Designing a minibinder for an insect phosphotyrosine phosphatase

The target is a low molecular weight phosphotyrosine protein phosphatase from Neoptera, an enzyme that removes phosphate from tyrosine residues. The site is mostly loops, flanked by helices, and mixes aromatic and charged side chains.

Target sequence: MLFCCVCEVHSNICRSPIAEGVFRKVVNDLNKGDLWDIDSAAIGGWHVGNPPDWRALDTMKKHNVPYDNTARQITKDDFNYYDYIFGMDEENMKSLNSKAPKGSKAKLLLFGNFDPEGDRIIRDPYYDSDSAGFEKCYHQSVRCSKGFLQQIEKGNV

Starting binder, 86 residues: SRELIIKSISNHIIHASILLAVVLLKKKGNDKGIEKIKKLVEGEDPRLDKEIKKISEMNNEKEIDKKIKKVKDILSNAIKYLKEVL

Predicted structure:
């Protein structure tokens, strides 16, 4: 069994719920859901207990992505529990590397590195005027989830 | 829950209203007004803090006008969605 957490710095209400929900759906659609324990979190605690942003929920519903989690804050223990922790952008990666305990288990990876289209950054859409940034995050998350699983199968990660 | 979603949209509307006030003050060159708002809301949400800082550092009238339009659109669309949820 492999353990994966999608993390963002500021909140666990926009990008990371979409990435979590999409990754879980992708592994389930491949009949591999029992091989993965999947979660998401934020480094900051400002939104703990809150549901995802209404635009994230709407986007997931439109694409038949089940999701019923609320925001949580990452802990030091998460870095030893998870095999992989993804950041959504370079600021996330900087913060994850700063927070990780020395010698911790988790591989800290930029999720967008697994996008075969090369769109490496999953941008924070919180202050967008519409839902287009959330829709883009969904499509990036689908590509990155599939790309990551292919790299797992090849033994590259 | 539906109630937590309404609270989330309402908080977003409050943040967009604060940003509109900040960018209008920036257009008028009222840096002291911006600093007062920044101190009043500091620490509530790091995304809000970051966005206020970006506006305070703008130095192009066209950039400021573009931001005003964008913030007005954020506010209008959030209100529209709140009406659909209610």
């Amino acid at each position: 069994m492999l353990f994966c957490c999608v993390c963002e710095v500021h909140s666990n209400i926009c990008r990371s719920p979409i990435a979590e929900g999409v990754f879980r759906k992708v592994v389930n659609d491949l009949n591999k859901g029992d091989l993965w324990d999947i979660d998401s979190a934020a480094i900051g605690g400002w939104h703990v207990g809150n549901p995802p942003d209404w635009r994230a929920l709407d986007t997931m519903k439109k694409h038949n992505v089940p999701y019923d989690n609320t925001a949580r804050q990452i802990t030091k223990d998460d870095f030893n529990y998870y095999d992989y922790i993804f950041g959504m952008d370079e600021e996330n990666m900087k913060s994850l590397n700063s927070k990780a305990p020395k010698g911790s288990k988790a591989k800290l990876l930029l999720f967008g590195n697994f996008d075969p289209e090369g769109d490496r950054i999953i941008r924070d859409p919180y202050y967008d005027s519409d839902s287009a940034g959330f829709e883009k995050c969904y499509h990036q998350s689908v590509r990155c989830s599939k790309g990551f699983l292919q790299q797992i199968e090849k033994g590259n990660v | 829950s539906r109630e937590l979603i309404i609270k989330s949209i309402s908080n977003h509307i409050i943040h967009a209203s604060i940003l509109l006030a900040v960018v209008l003050l920036k257009k008028k060159g009222n840096d002291k007004g911006i600093e007062k708002i920044k101190k009043l809301v500091e620490g509530e949400d790091p995304r809000l803090d970051k966005e206020i800082k970006k506006i305070s550092e703008m130095n192009n009238e066209k950039e400021i006008d573009k931001k005003i339009k964008k913030v007005k659109d954020i506010l209008s669309n959030a209100i529209k969605y709140l009406k659909e949820v209610l």

All structures and binding outcomes here are computational estimates, and none has been measured.

At the start, binder residues Ile9, His12, Ala78 and Tyr81 gather around the target's Trp54, while binder residues Leu19, Arg47, Glu51 and Ile74 meet its Tyr127. Each variant is made by editing the incumbent, the best binder so far, and is compared with it.

What does Ile9→Asp + His15→Val do in the binder's first helix? The pair is predicted to diminish binding, so the starting design stays. Ile9 rests against target Trp54 and His15 grazes target Tyr126 and Tyr127, but the variant cannot be placed reliably on the target. Putting a charge where a hydrocarbon meets the tryptophan ring is a plausible cause, although the two edits cannot be separated.

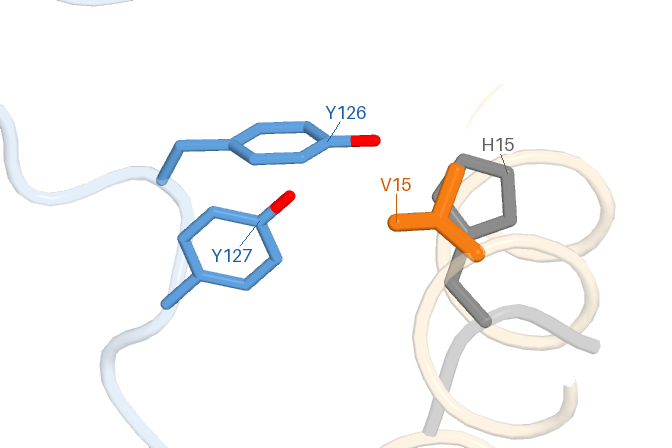
His15→Val is shown with the old side chain in gray, the new one in orange, and target Tyr126 and Tyr127 in blue. Here and below, any dashes link polar atoms that lie close in one sampled model; the text goes by what most predictions agree on, which may be fewer bonds.

How does Tyr81→Arg fare in the fourth helix? Predicted binding is improved, and this variant becomes the incumbent. Like tyrosine, arginine lies against target Trp54, but it also forms a salt bridge with target Asp58. Its long stem and charged tip seem well suited to a ring with an acid nearby. Elsewhere, binder Lys7 gains contact with target Pro51, and binder Ser8 meets target Asp53 and hydrogen bonds to the backbone of target Pro52.

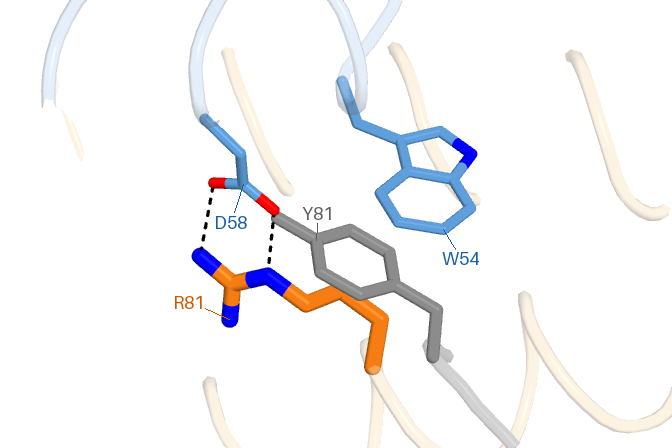
Tyr81→Arg is shown beside target Trp54 and Asp58.

What follows from Leu4→Tyr, near the start of the first helix? Predicted binding is essentially unchanged, and the incumbent keeps its leucine. Leucine touches target Pro51, whereas tyrosine also reaches the target's Pro52, Leu57 and Thr70 and hydrogen bonds to its Asn69 backbone. However, binder Ile5 and Asp45 no longer nestle against target Leu57 and His47, respectively, which may offset the gains.

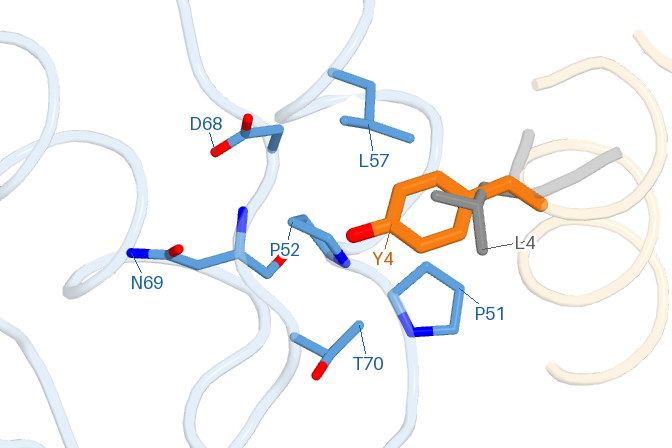
Leu4→Tyr is shown among target Pro51, Pro52, Leu57, Asn69 and Thr70.

What happens with Glu44→Ala + Arg81→Pro? This variant underperforms badly in silico and is dropped. In the incumbent, loop residue Glu44 only brushes target Trp46, while Arg81 engages target Trp54 and Asp58. No dependable bound arrangement emerges after the edits. Proline is the likelier culprit, since it cannot form the salt bridge and tends to disrupt helices, but the loop edit may contribute.

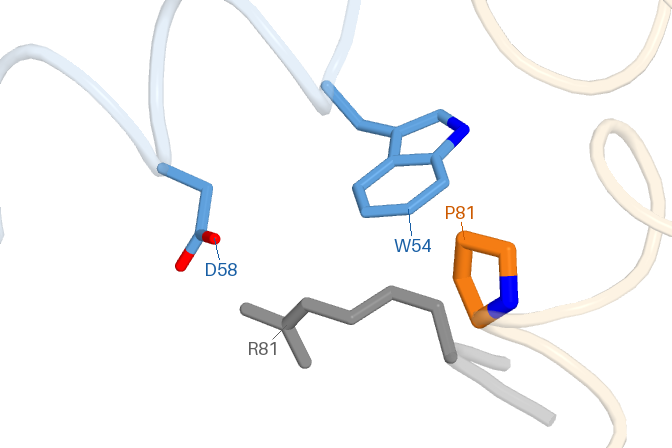
Arg81→Pro is shown with target Trp54 and Asp58.

How does the complex respond to His12→Tyr + Leu48→Ile, in the first and third helices? The edits are predicted to destabilize it, and neither is kept. His12 hydrogen bonds to the target's Trp54 and Arg55 and lies against its Trp54 and Tyr126. Tyrosine keeps the links to Arg55 and Tyr126 and adds a bond to the backbone of target Asp128, but lets go of Trp54. That loss may matter, as may the packing lost at binder Ile5 and Asp45. Position 48 keeps its backbone hydrogen bond to target Tyr127, though that does not prove isoleucine harmless.

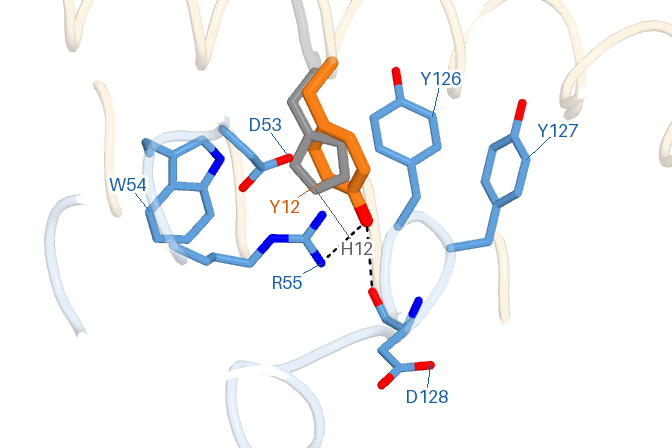
His12→Tyr is shown near target Trp54, Arg55, Tyr126 and Asp128.

Where does His15→Pro + Arg81→Tyr lead? Predicted binding is reduced, and the incumbent stands. The edits remove the side chains that hydrogen bond to target Tyr126 and pair with target Asp58, and the variant's position on the target becomes uncertain. Tyrosine has already fared less well than arginine at position 81, and a proline within the first helix may add to the cost.

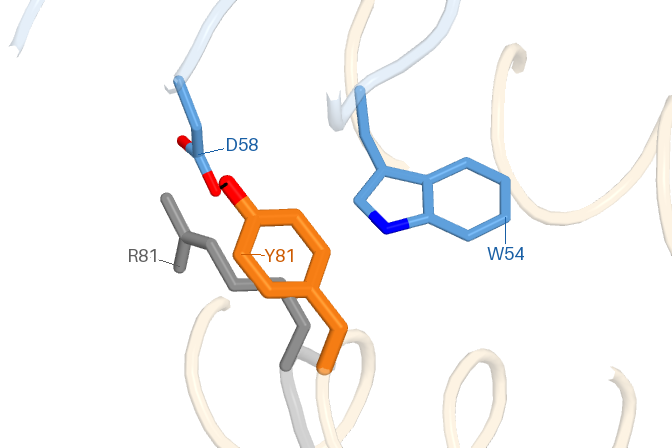
Arg81→Tyr is shown next to target Trp54 and Asp58.

What is the effect of Leu19→Met, further along the first helix? The variant performs about level with the incumbent in silico and is not adopted. Both side chains lean on target Tyr127, suggesting that either hydrophobic shape serves here. Binder Asp45 loses its packing against target His47, and binder Lys50 its hydrogen bond to target His10, with little apparent net effect.

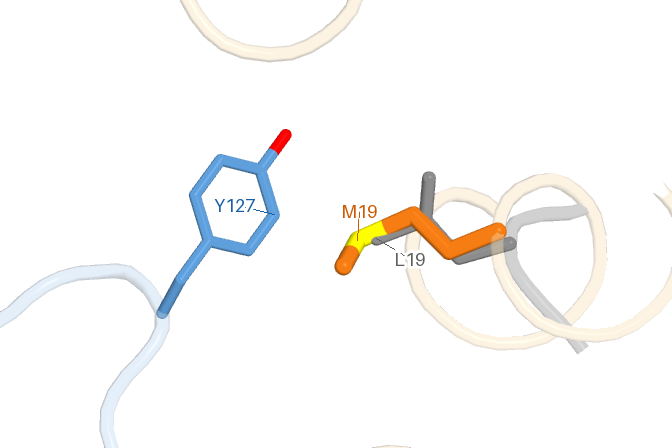
Leu19→Met is shown with target Tyr127.

What does Leu4→Trp bring? Predicted binding stays about the same, so leucine remains. Tryptophan spreads from target Pro51 across the target's Pro52, Leu57, Asp68, Asn69 and Thr70, while binder Ile5, Asp45 and Lys50 give up contacts. As with tyrosine, a large ring here seems to redistribute the interface without a net benefit.

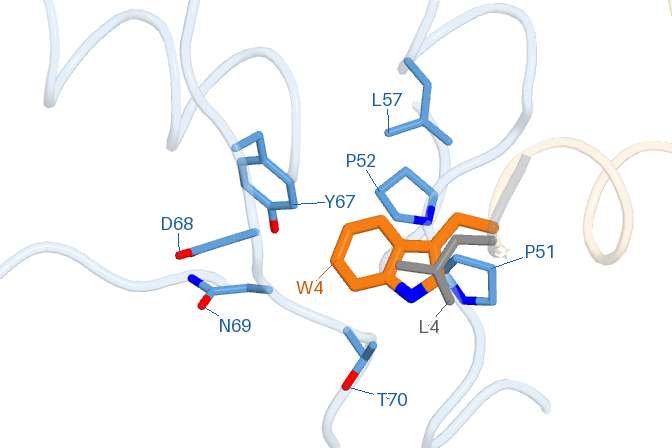
Leu4→Trp is shown among target Pro51, Pro52, Leu57, Asp68, Asn69 and Thr70.

How does Asp45→Leu + Asp73→Ser turn out? It is predicted to diminish binding sharply and is set aside. Asp45, in a binder loop, hydrogen bonds to target His47, whereas Asp73, in the fourth helix, hardly reaches target Ser129. The variant yields no trustworthy placement. Leucine's side chain cannot make that hydrogen bond, which offers an explanation, though the serine may share the blame.

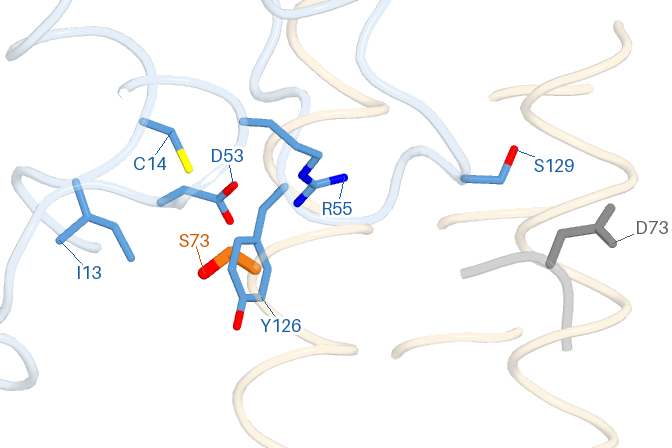
Asp73→Ser is shown with the variant laid onto the earlier design's pose, near target residues including Arg55, Tyr126 and Ser129.

What comes of Ile14→Ala + Glu51→Ala, in the first and third helices? The pair is predicted to boost binding, and both edits enter the incumbent. Position 14 has no lasting target contact before or after, and alanine at 51 touches target Tyr127 as glutamate does. The backbone of binder Arg47 gains a hydrogen bond to that tyrosine, while binder Lys50 loses its links to target His10 and Glu91, and binder Asp45 its packing against target His47. Removing a charge beside the ring might let it settle better, but the contacts do not clearly explain the gain.

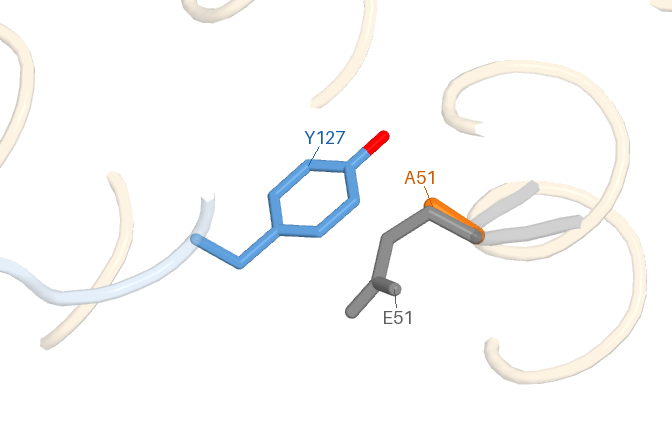
Glu51→Ala is shown beside target Tyr127.

What about Lys50→Tyr, in the third helix? Predicted binding is greatly reduced, and lysine stays. Lys50 has no persistent target contact in this incumbent, yet the variant cannot be positioned with confidence, so the contacts leave the result unexplained. Perhaps a rigid ring fits poorly near target His10 and Glu91, where flexible, positive lysine has found partners before.

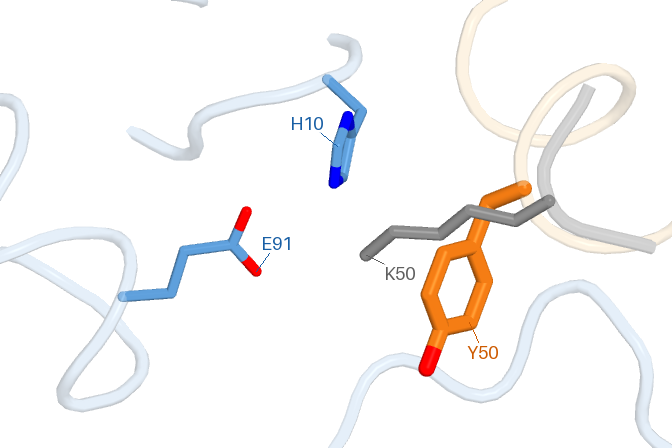
Lys50→Tyr is shown with target His10 and Glu91.

How does Ser8→Lys play out in the first helix? It is predicted to destabilize the complex severely and is not carried forward. Serine tucks against the target's Asp53 and Trp54 and hydrogen bonds to the backbone of its Pro52 and Trp54. With lysine, no convincing bound structure is found. A short hydroxyl side chain can sit close to a backbone, where a long, charged one probably lacks room.

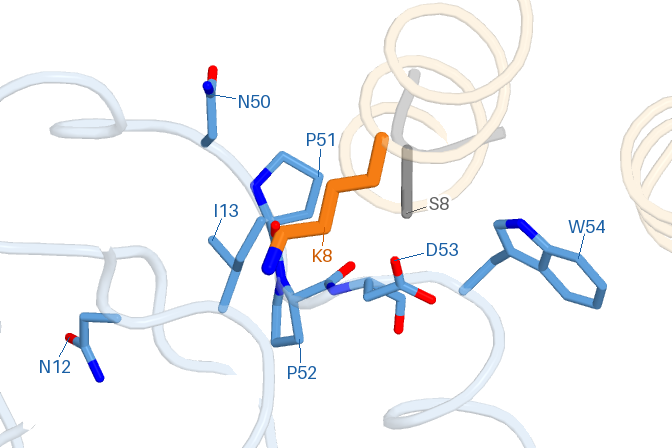
Ser8→Lys is shown with the variant laid onto the earlier design's pose, near target residues including Pro52, Asp53 and Trp54.

What do the neighbouring loop edits Glu44→Ile + Asp45→Ser produce? The variant underperforms by a wide margin in silico, leaving the incumbent in place. Position 44 skims target Trp46 either way, but position 45 trades its hydrogen bond to target His47 for a glancing touch on Trp46. Binder Arg47 also loses its backbone bond to target Tyr127, and binder Ile5 leaves target Leu57. New contacts at binder His12, Lys50 and Ile74 do not compensate. The result again points toward Asp45, without isolating it.

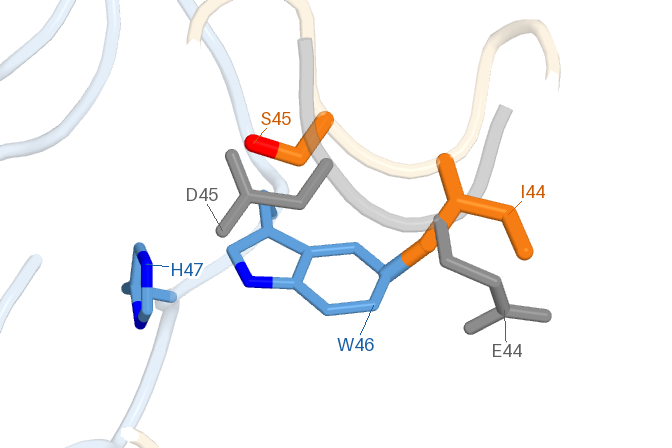
Glu44→Ile + Asp45→Ser is shown near target Trp46 and His47.

What results from Leu4→Met + Ala16→Ile, both in the first helix? Predicted binding is greatly improved, making this the incumbent. Methionine touches target Pro51 as leucine does, while isoleucine reaches target Tyr127 from a position where alanine has no regular partner. Binder Ile74 gains contact with target Tyr127 and Asp128, and binder Lys50 recovers its salt bridge with target Glu91, though binder Ile5 parts from target Leu57. Fuller hydrophobic packing around Tyr127 is a reasonable explanation, but the credit belongs to the pair.

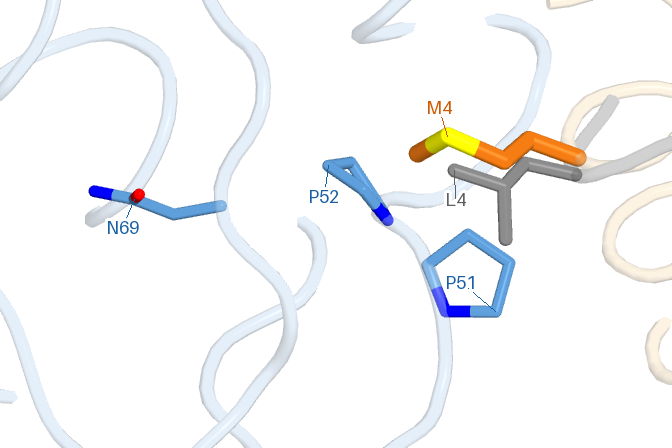
Leu4→Met is shown with target Pro51, Pro52 and Asn69.

How does Glu44→Leu + Arg81→Val compare? It is predicted to diminish binding steeply and is discarded. Position 44 still only brushes target Trp46. Valine keeps contact with target Trp54 but cannot pair with target Asp58, which suggests that covering the ring is only part of arginine's contribution. The loop edit could also carry a cost.

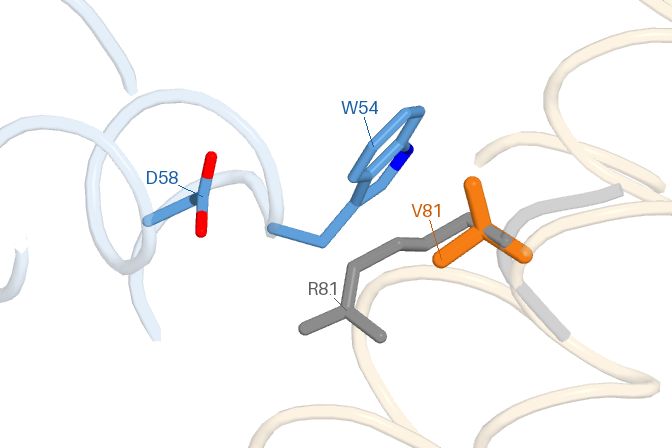
Arg81→Val is shown beside target Trp54 and Asp58.

The best design overall carries Leu4→Met + Ile14→Ala + Ala16→Ile + Glu51→Ala + Tyr81→Arg. It far outperforms the starting binder in silico, and its interface is predicted with confidence.

Final binder sequence: SREMIIKSISNHIAHISILLAVVLLKKKGNDKGIEKIKKLVEGEDPRLDKAIKKISEMNNEKEIDKKIKKVKDILSNAIKRLKEVL

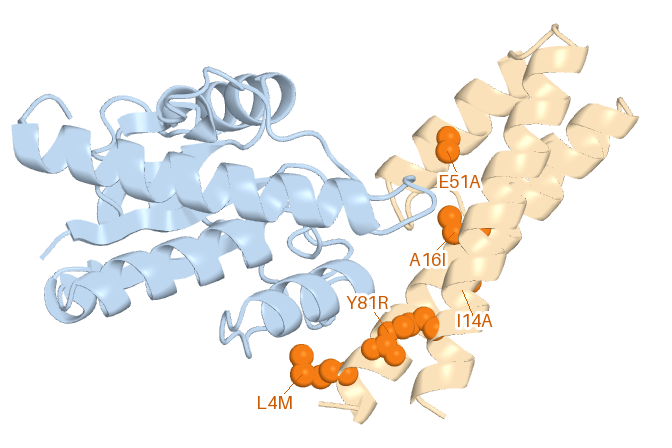
The whole final complex is shown with the target in pale blue, the binder in pale orange, and side chains that differ from the start as orange spheres.

The predictions favor a binder that surrounds the target's Trp54 and Tyr127. Around Trp54, they favor a small hydrogen-bonding serine at binder position 8, a hydrophobic isoleucine at 9, a histidine that both packs and bonds at 12, and an arginine at 81 that also reaches target Asp58. Around Tyr127, they favor hydrophobic side chains at binder positions 16, 19 and 74, with a hydrogen-bonding histidine at 15 and a small alanine at 51. The favored polar contacts join binder Asp45 to target His47, binder Arg47 to target Ser11 and Asp124, and binder Lys50 to target His10 and Glu91. Single edits support the choices at 8, 50 and 81 most directly, while most of the rest depend on paired edits or modelled contacts.

The predictions argue against lysine at binder position 8 and tyrosine at 50 and, less directly, against prolines in the contacting helices, a negative charge at 9, or giving up Asp45. Large rings at position 4 touch more of the target but bring no predicted gain in binding.